Biochemist: The site on this SnoaL-like protein from Marinicella includes the chain's very first residue, a methionine. What binds there?

Structural biologist: The candidates are antibody Fvs. Both the complexes and the binding outcomes come from computation, with nothing measured.

Biochemist: The target is: MNNDPLKITELYFNLSNQANLNAIELLFHPEATYSSAHTGLYYGIDDIMAMMKKFFDQFSSIHWQINAMKATDQHITETEFTCLTTDHSGVVVERSGVERLVVVDALIRHVEVR

The starting Fv is: VH: EVQLVESGGGLVQPGGSLRLSCAASGYTRSSIARNWVRQAPGKGLEWVGDIYRWSPDANYNQNFKDRFTISRDKSKNTAYLQMNSLRAEDTAVYYCARTSRLRIRLIGMDYWGQGTLVTVSS VL: DIQMTQSPSSLSASVGDRVTITCRASESIDDNPFSVLNWFQQKPGKAPKLLIYSASYLQSGVPSRFSGSGSGTDFTLTISSLQPEDFATYYCHQESTTTSAFGQGTKVEIK

Modelled complex:
Amino acid sequence: MNNDPLKITELYFNLSNQANLNAIELLFHPEATYSSAHTGLYYGIDDIMAMMKKFFDQFSSIHWQINAMKATDQHITETEFTCLTTDHSGVVVERSGVERLVVVDALIRHVEVR
Amino acid sequence: EVQLVESGGGLVQPGGSLRLSCAASGYTRSSIARNWVRQAPGKGLEWVGDIYRWSPDANYNQNFKDRFTISRDKSKNTAYLQMNSLRAEDTAVYYCARTSRLRIRLIGMDYWGQGTLVTVSS
Amino acid sequence: DIQMTQSPSSLSASVGDRVTITCRASESIDDNPFSVLNWFQQKPGKAPKLLIYSASYLQSGVPSRFSGSGSGTDFTLTISSLQPEDFATYYCHQESTTTSAFGQGTKVEIK
């Protein structure tokens, strides 16, 4: 597995666009943390994955457009994104944000979404 | 320790249905999926499909997608294989196996049950 | 779907021989970072036993005479000095979080 935080972050967004929760789980350290202005605080992989499943289940489609991505230090990436969601009623919502990942030894230790 | 026990095999007529169960004992955070693998008499191993604990849907070998359904009951730590429209060529030993992880790596099918025989015959 | 092709289909060897079994994937394993190549041993009437995971990592409890190598589409299982208990059928196996496939198997017989 590639240890480059940018490569791991690109993979994370790619898997999110595929709704591939099976592979997303493999990217997280078991004791990782997740902080989202929209869904809240989560501690550990089981809570994070339960939150992600619940989030993705709301939509018939989700697309994350990466507008910019950079490494801000050896372990931290920052991604500017636009997210397009379509719920099961066909309602389309577009939202922009910033997501920061802390990546150590090819595992995500923390995610911060705006 | 992790143990996997298959059940539900037996004799069934062509066109019939059968549901197999795979009960697991022992929980670990490293256990991420349950697989069904079959082996016809004198033949090799054939993956049937799997179900991951966070996926909305099971994954299937394309050859079985229309006739077989994999599901799970989290409260019983049990996975199921529902087989419909059975044919003679479905006669096989059906194994349950788990997929585990060690850090970022998959350790595919590190624990297997002993298998349950399904015989499809007139 | 990735198809796995093993070679040879069967072989005969003496105790102490070096045995090499190859496995070729129809697509590169390296294209998907979660796609891994595993090796299994199966004896008659028994469930398969994992030997090697992720091409080259030895599963716990497996003798060190077993080793795996390769990348991309070409992978090898090696038994450095064949023992009487190594009399079995060997399978390569590809899996990812969405797919899984076994090779057709290689039967190893002792002369």

Structural biologist: Numbering is sequential along each chain. HC and LC mark the antibody's heavy and light chains, and unprefixed residues are the target's.

Biochemist: Take HC W54M+R101M. HC W54, in CDR-H2, rests on D46, M49 and A50. HC R101, in CDR-H3, touches L26 and hydrogen-bonds to the backbone of E25, L26 and F28. Is this candidate predicted to bind more strongly?

Structural biologist: No, far more weakly, and it has no reliable pose. Methionine offers neither a broad ring nor side-chain hydrogen-bond donors, so either mutation could be responsible.

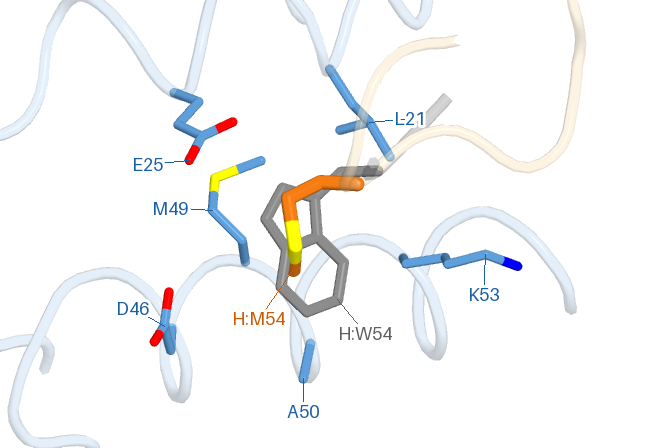
HC W54M, laid onto the parent's pose near D46, M49 and A50, with the old side chain gray, the new orange and target residues blue. These views use one predicted model apiece and draw its polar contacts as dashes; the description keeps to bonds found in a majority of the models.

Biochemist: HC R29N+R101F replaces that same arginine and one in CDR-H1 that touches P30 and bonds to its backbone. Tighter, looser or the same?

Structural biologist: Far looser, by prediction, again with an uncertain placement. Phenylalanine cannot donate to backbone carbonyls, though HC R29N may share the blame.

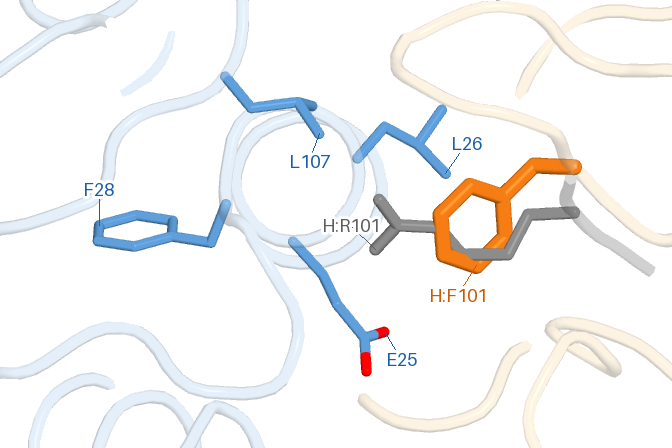
HC R101F beside E25, L26 and F28.

Biochemist: In HC R29Y+I104R, the P30 contact is again involved, and HC I104 lies against M1, A106 and L107. Is the pair deleterious?

Structural biologist: No, it is predicted to be highly advantageous and becomes the parent. HC Y29 stays against P30. HC R104 packs against M1, I8 and L107 while bonding to N3 and the backbone of M1 and N2. Arginine's greasy stem and polar tip plausibly suit this mixed surface, but the mutations' shares cannot be separated.

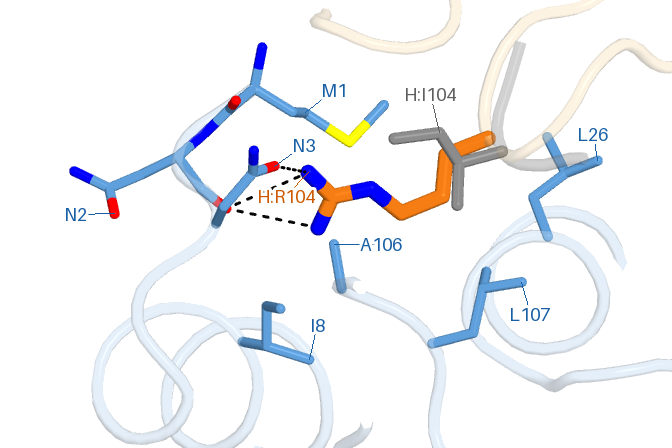
HC I104R among M1, N2, N3, I8 and L107.

Biochemist: What is the impact of HC Y29F+D57Q? HC Y29 touches P30, and HC D57 forms a salt bridge with K53, close to the target's own D57.

Structural biologist: Predicted binding strength decreases. HC F29 adds I45 and D46 to its contacts, but HC Q57 makes no lasting contact. Losing the bridge may outweigh any relief from like-charge repulsion.

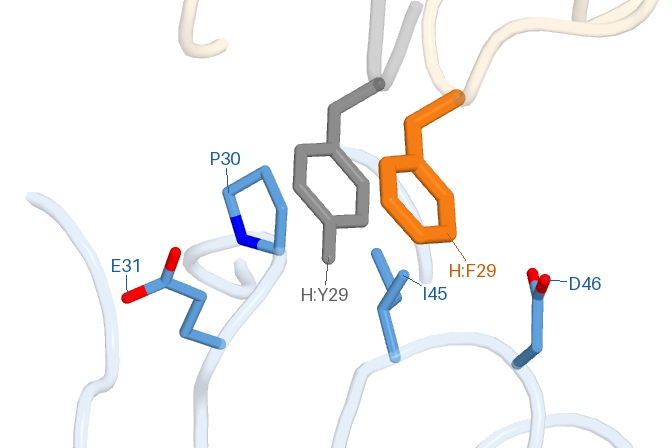
HC Y29F with P30, E31, I45 and D46.

Biochemist: HC Y52 leans on N22, and HC S55 grazes K53. Does HC Y52Q+S55Q beat the parent?

Structural biologist: No, modelled binding is much weaker. HC Q52 touches and hydrogen-bonds to N22, HC Q55 merely brushes it, and HC R104 loses its N3 bond. These small shifts do not readily explain the drop.

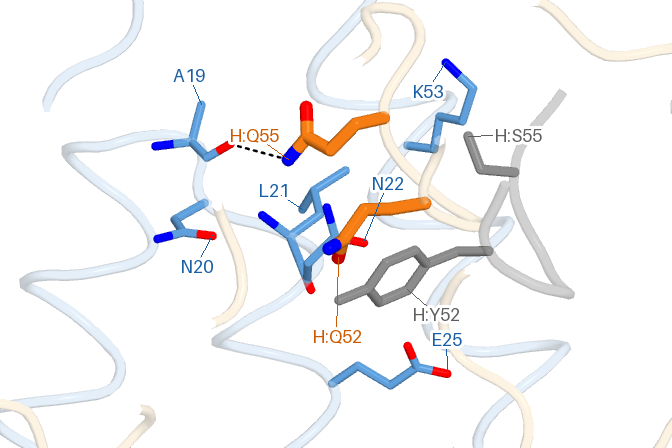
HC Y52Q+S55Q near N22, E25 and K53.

Biochemist: HC R101G+R104L replaces the arginines bonded to the backbone around L26 and at the N-terminus. Your verdict?

Structural biologist: Much looser in the prediction. HC G101 hardly reaches L26. HC L104 packs against I8 and L27 and makes a main-chain bond with L26, while new bonds to N22 appear elsewhere. Apparently these cannot replace the arginines' hydrogen bonds.

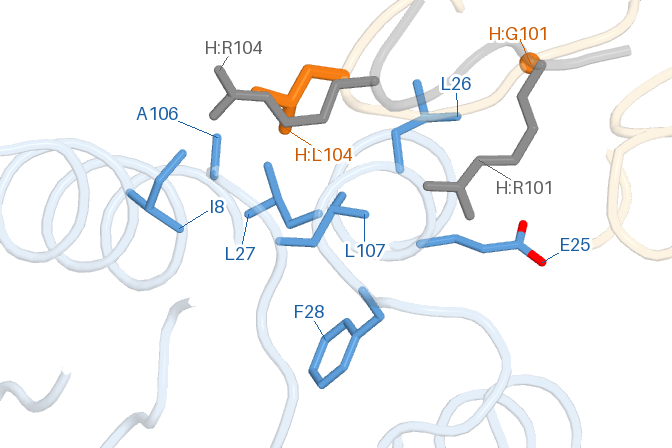
HC R101G+R104L with I8, E25, L26, L27 and F28.

Biochemist: Is HC Y52R alone, replacing the ring against N22, deleterious?

Structural biologist: No, it improves predicted binding and is carried forward. HC R52 still touches N22, bonds to its backbone and forms a salt bridge with E25. A long, positive side chain probably suits this spot because it reaches both partners.

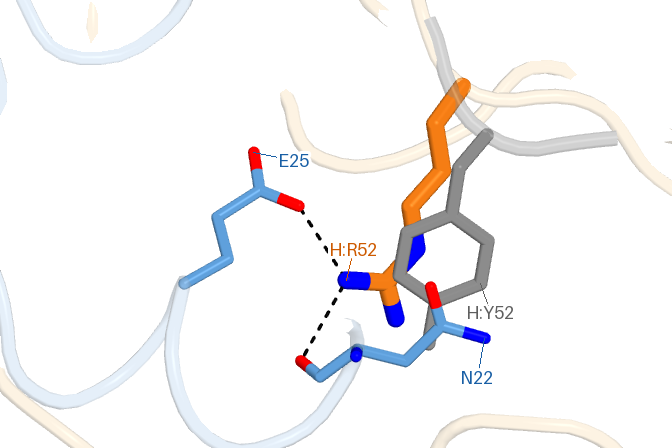
HC Y52R with N22 and E25.

Biochemist: HC R52N+R104M changes that arginine, plus HC R104, which now bonds to the backbone of N2 and A106 amid hydrophobic contacts. What happens?

Structural biologist: Computed binding strength falls. HC N52 bonds to N22 but lacks the E25 bridge. HC M104 keeps the packing against M1, I8, L27, A106 and L107, without the hydrogen bonds. Either polar loss could matter.

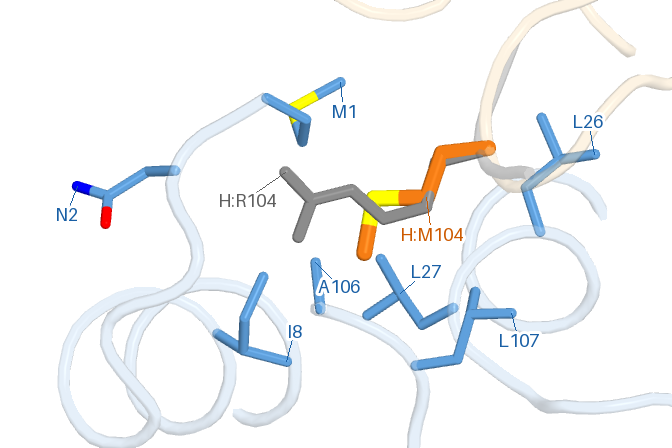
HC R104M with M1, N2, I8, L27, A106 and L107.

Biochemist: HC W54 now bonds to E25 and spreads across L21, N22, E25, D46, M49, A50 and K53. Is HC W54G a stronger binder?

Structural biologist: No, it is predicted to be far weaker. Only a main-chain bond to E25 remains there, and HC R52 loses its bridge and its N22 backbone bond. The ring probably both covers these helices and steadies its neighbor.

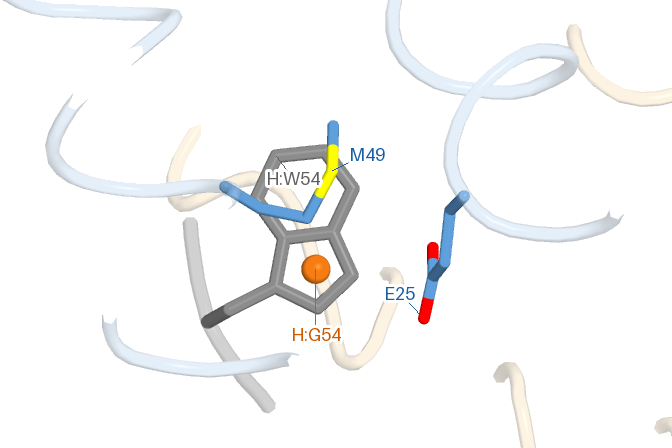
HC W54G near E25 and M49, with the old binder laid onto the new pose.

Biochemist: HC Y29 touches P30 and E31, while HC R103 touches D105 and bonds to its backbone. Is HC Y29V+R103H tighter, looser or the same?

Structural biologist: About the same in the model, so the parent stays. HC V29 retains P30. HC H103 keeps the backbone bond and settles against A106 and L107. Both positions seem tolerant.

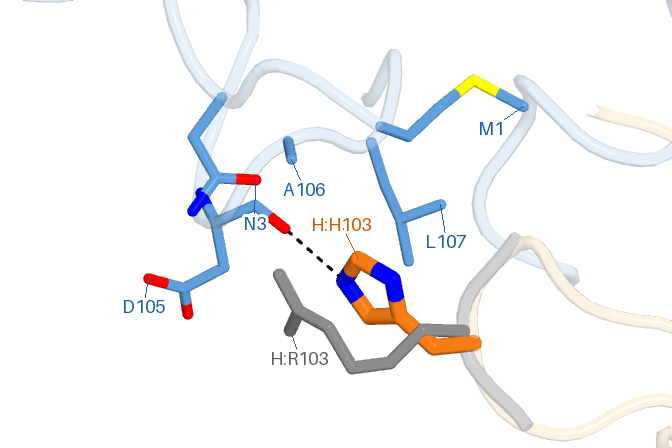
HC R103H beside D105, A106 and L107.

Biochemist: In CDR-L3, LC T97 packs against N22 and A23 with a main-chain bond to N22, and LC T98 skims N22. Is LC T97V+T98N deleterious?

Structural biologist: No, it is predicted to help, giving a new parent. Both positions keep their contacts, and HC R52 gains another bond to N22. Valine may suit A23 better, or the pair may help seat that arginine, but the contacts leave this open.

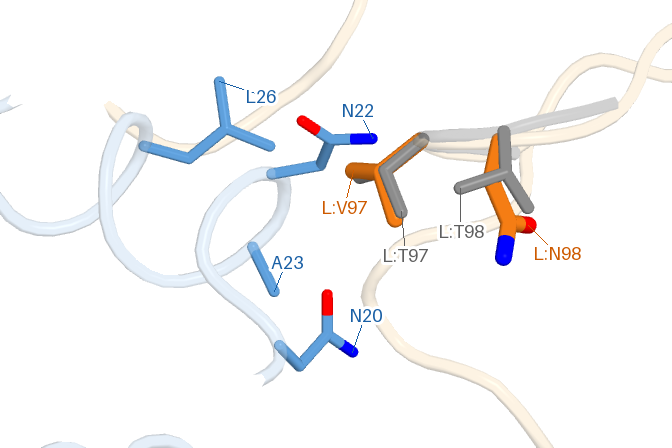
LC T97V+T98N near N20, N22 and A23.

Biochemist: What is the impact of HC N59R plus LC F34Y? HC N59 just brushes N22, and LC F34, in CDR-L1, nestles among M1, L11, L15 and A23.

Structural biologist: Predicted binding strength drops sharply. HC R59 stays marginal, LC Y34 keeps only A23, and LC P33 loses M1. The added hydroxyl probably fits this hydrophobic patch poorly, although it is not tested alone.

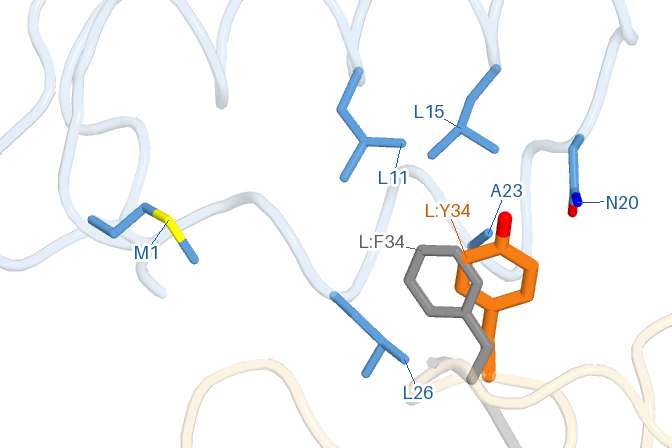
LC F34Y with M1, L11, L15 and A23.

Biochemist: HC R103G removes the side chain bonded to the D105 backbone. Is it stronger than the parent?

Structural biologist: No, roughly equivalent by prediction, and it is not kept. Glycine only skims L26 and L107, so that bond appears dispensable.

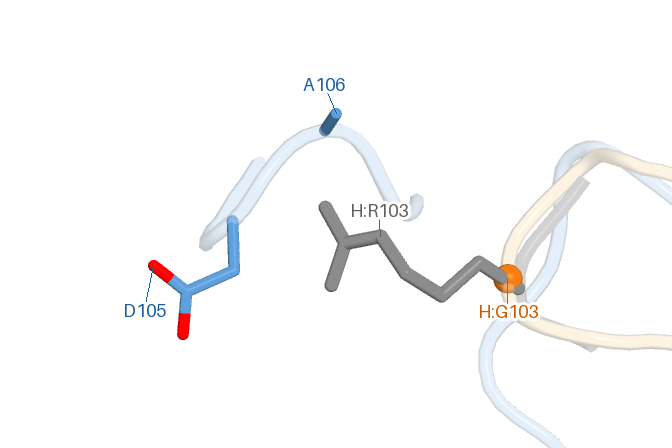
HC R103G near D105 and A106.

Biochemist: HC R101 still bonds to the backbone of E25, L26 and F28, and LC N98 grazes N22. What is the verdict on HC R101H plus LC N98K?

Structural biologist: Predicted to be far looser. HC H101 touches L26 without those bonds, and LC K98 only brushes N20. Histidine is probably too short to substitute. Every candidate replacing HC R101 fares badly, though each also carries another mutation.

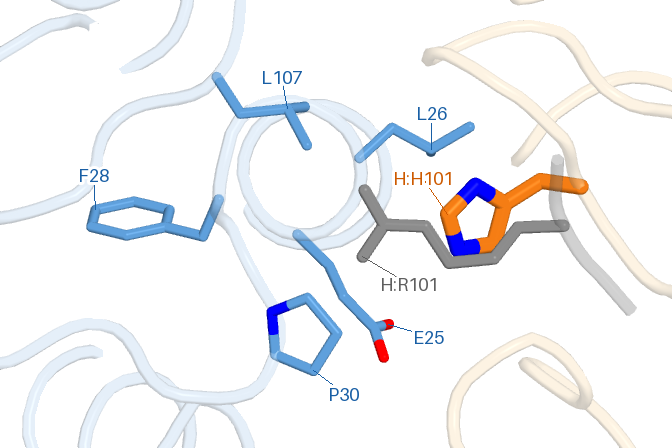
HC R101H with E25, L26 and F28.

Biochemist: Which design comes out best overall?

Structural biologist: HC R29Y+Y52R+I104R with LC T97V+T98N, which has a confidently modelled interface and far better predicted binding than the start. Its sequence is: VH: EVQLVESGGGLVQPGGSLRLSCAASGYTYSSIARNWVRQAPGKGLEWVGDIRRWSPDANYNQNFKDRFTISRDKSKNTAYLQMNSLRAEDTAVYYCARTSRLRRRLIGMDYWGQGTLVTVSS VL: DIQMTQSPSSLSASVGDRVTITCRASESIDDNPFSVLNWFQQKPGKAPKLLIYSASYLQSGVPSRFSGSGSGTDFTLTISSLQPEDFATYYCHQESVNTSAFGQGTKVEIK

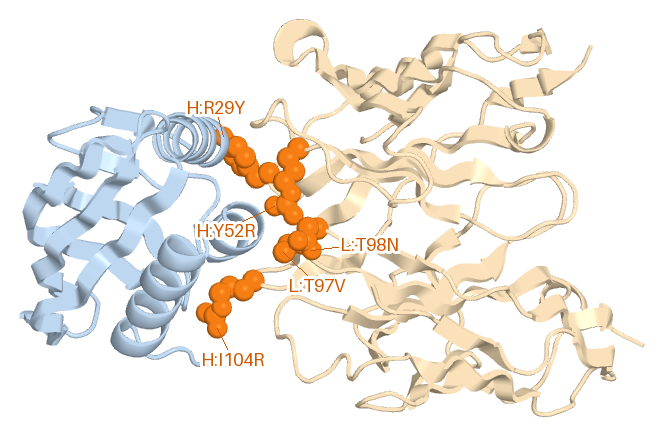
The whole final complex, with the target pale blue, the binder pale orange and side chains that differ from the start as orange spheres.

Biochemist: So what does this target want?

Structural biologist: The predictions favor arginine at HC 52 for N22 and E25, at HC 101 for the backbone around L26, and at HC 104 for the N-terminus and nearby hydrophobic residues. They favor tryptophan at HC 54 across M49 and A50, and phenylalanine at LC 34 against L11 and L15. Aspartate at HC 57, facing K53, and the LC V97 and N98 pair also look worth keeping. HC 103 is flexible, and HC 29 seems to accept valine as well as tyrosine.

The clearest single-mutation evidence supports HC R52 and HC W54, with the other preferences inferred from pairs. The predictions argue against shrinking that tryptophan, trading the key arginines for shorter or purely hydrophobic side chains, and adding a polar group at LC 34.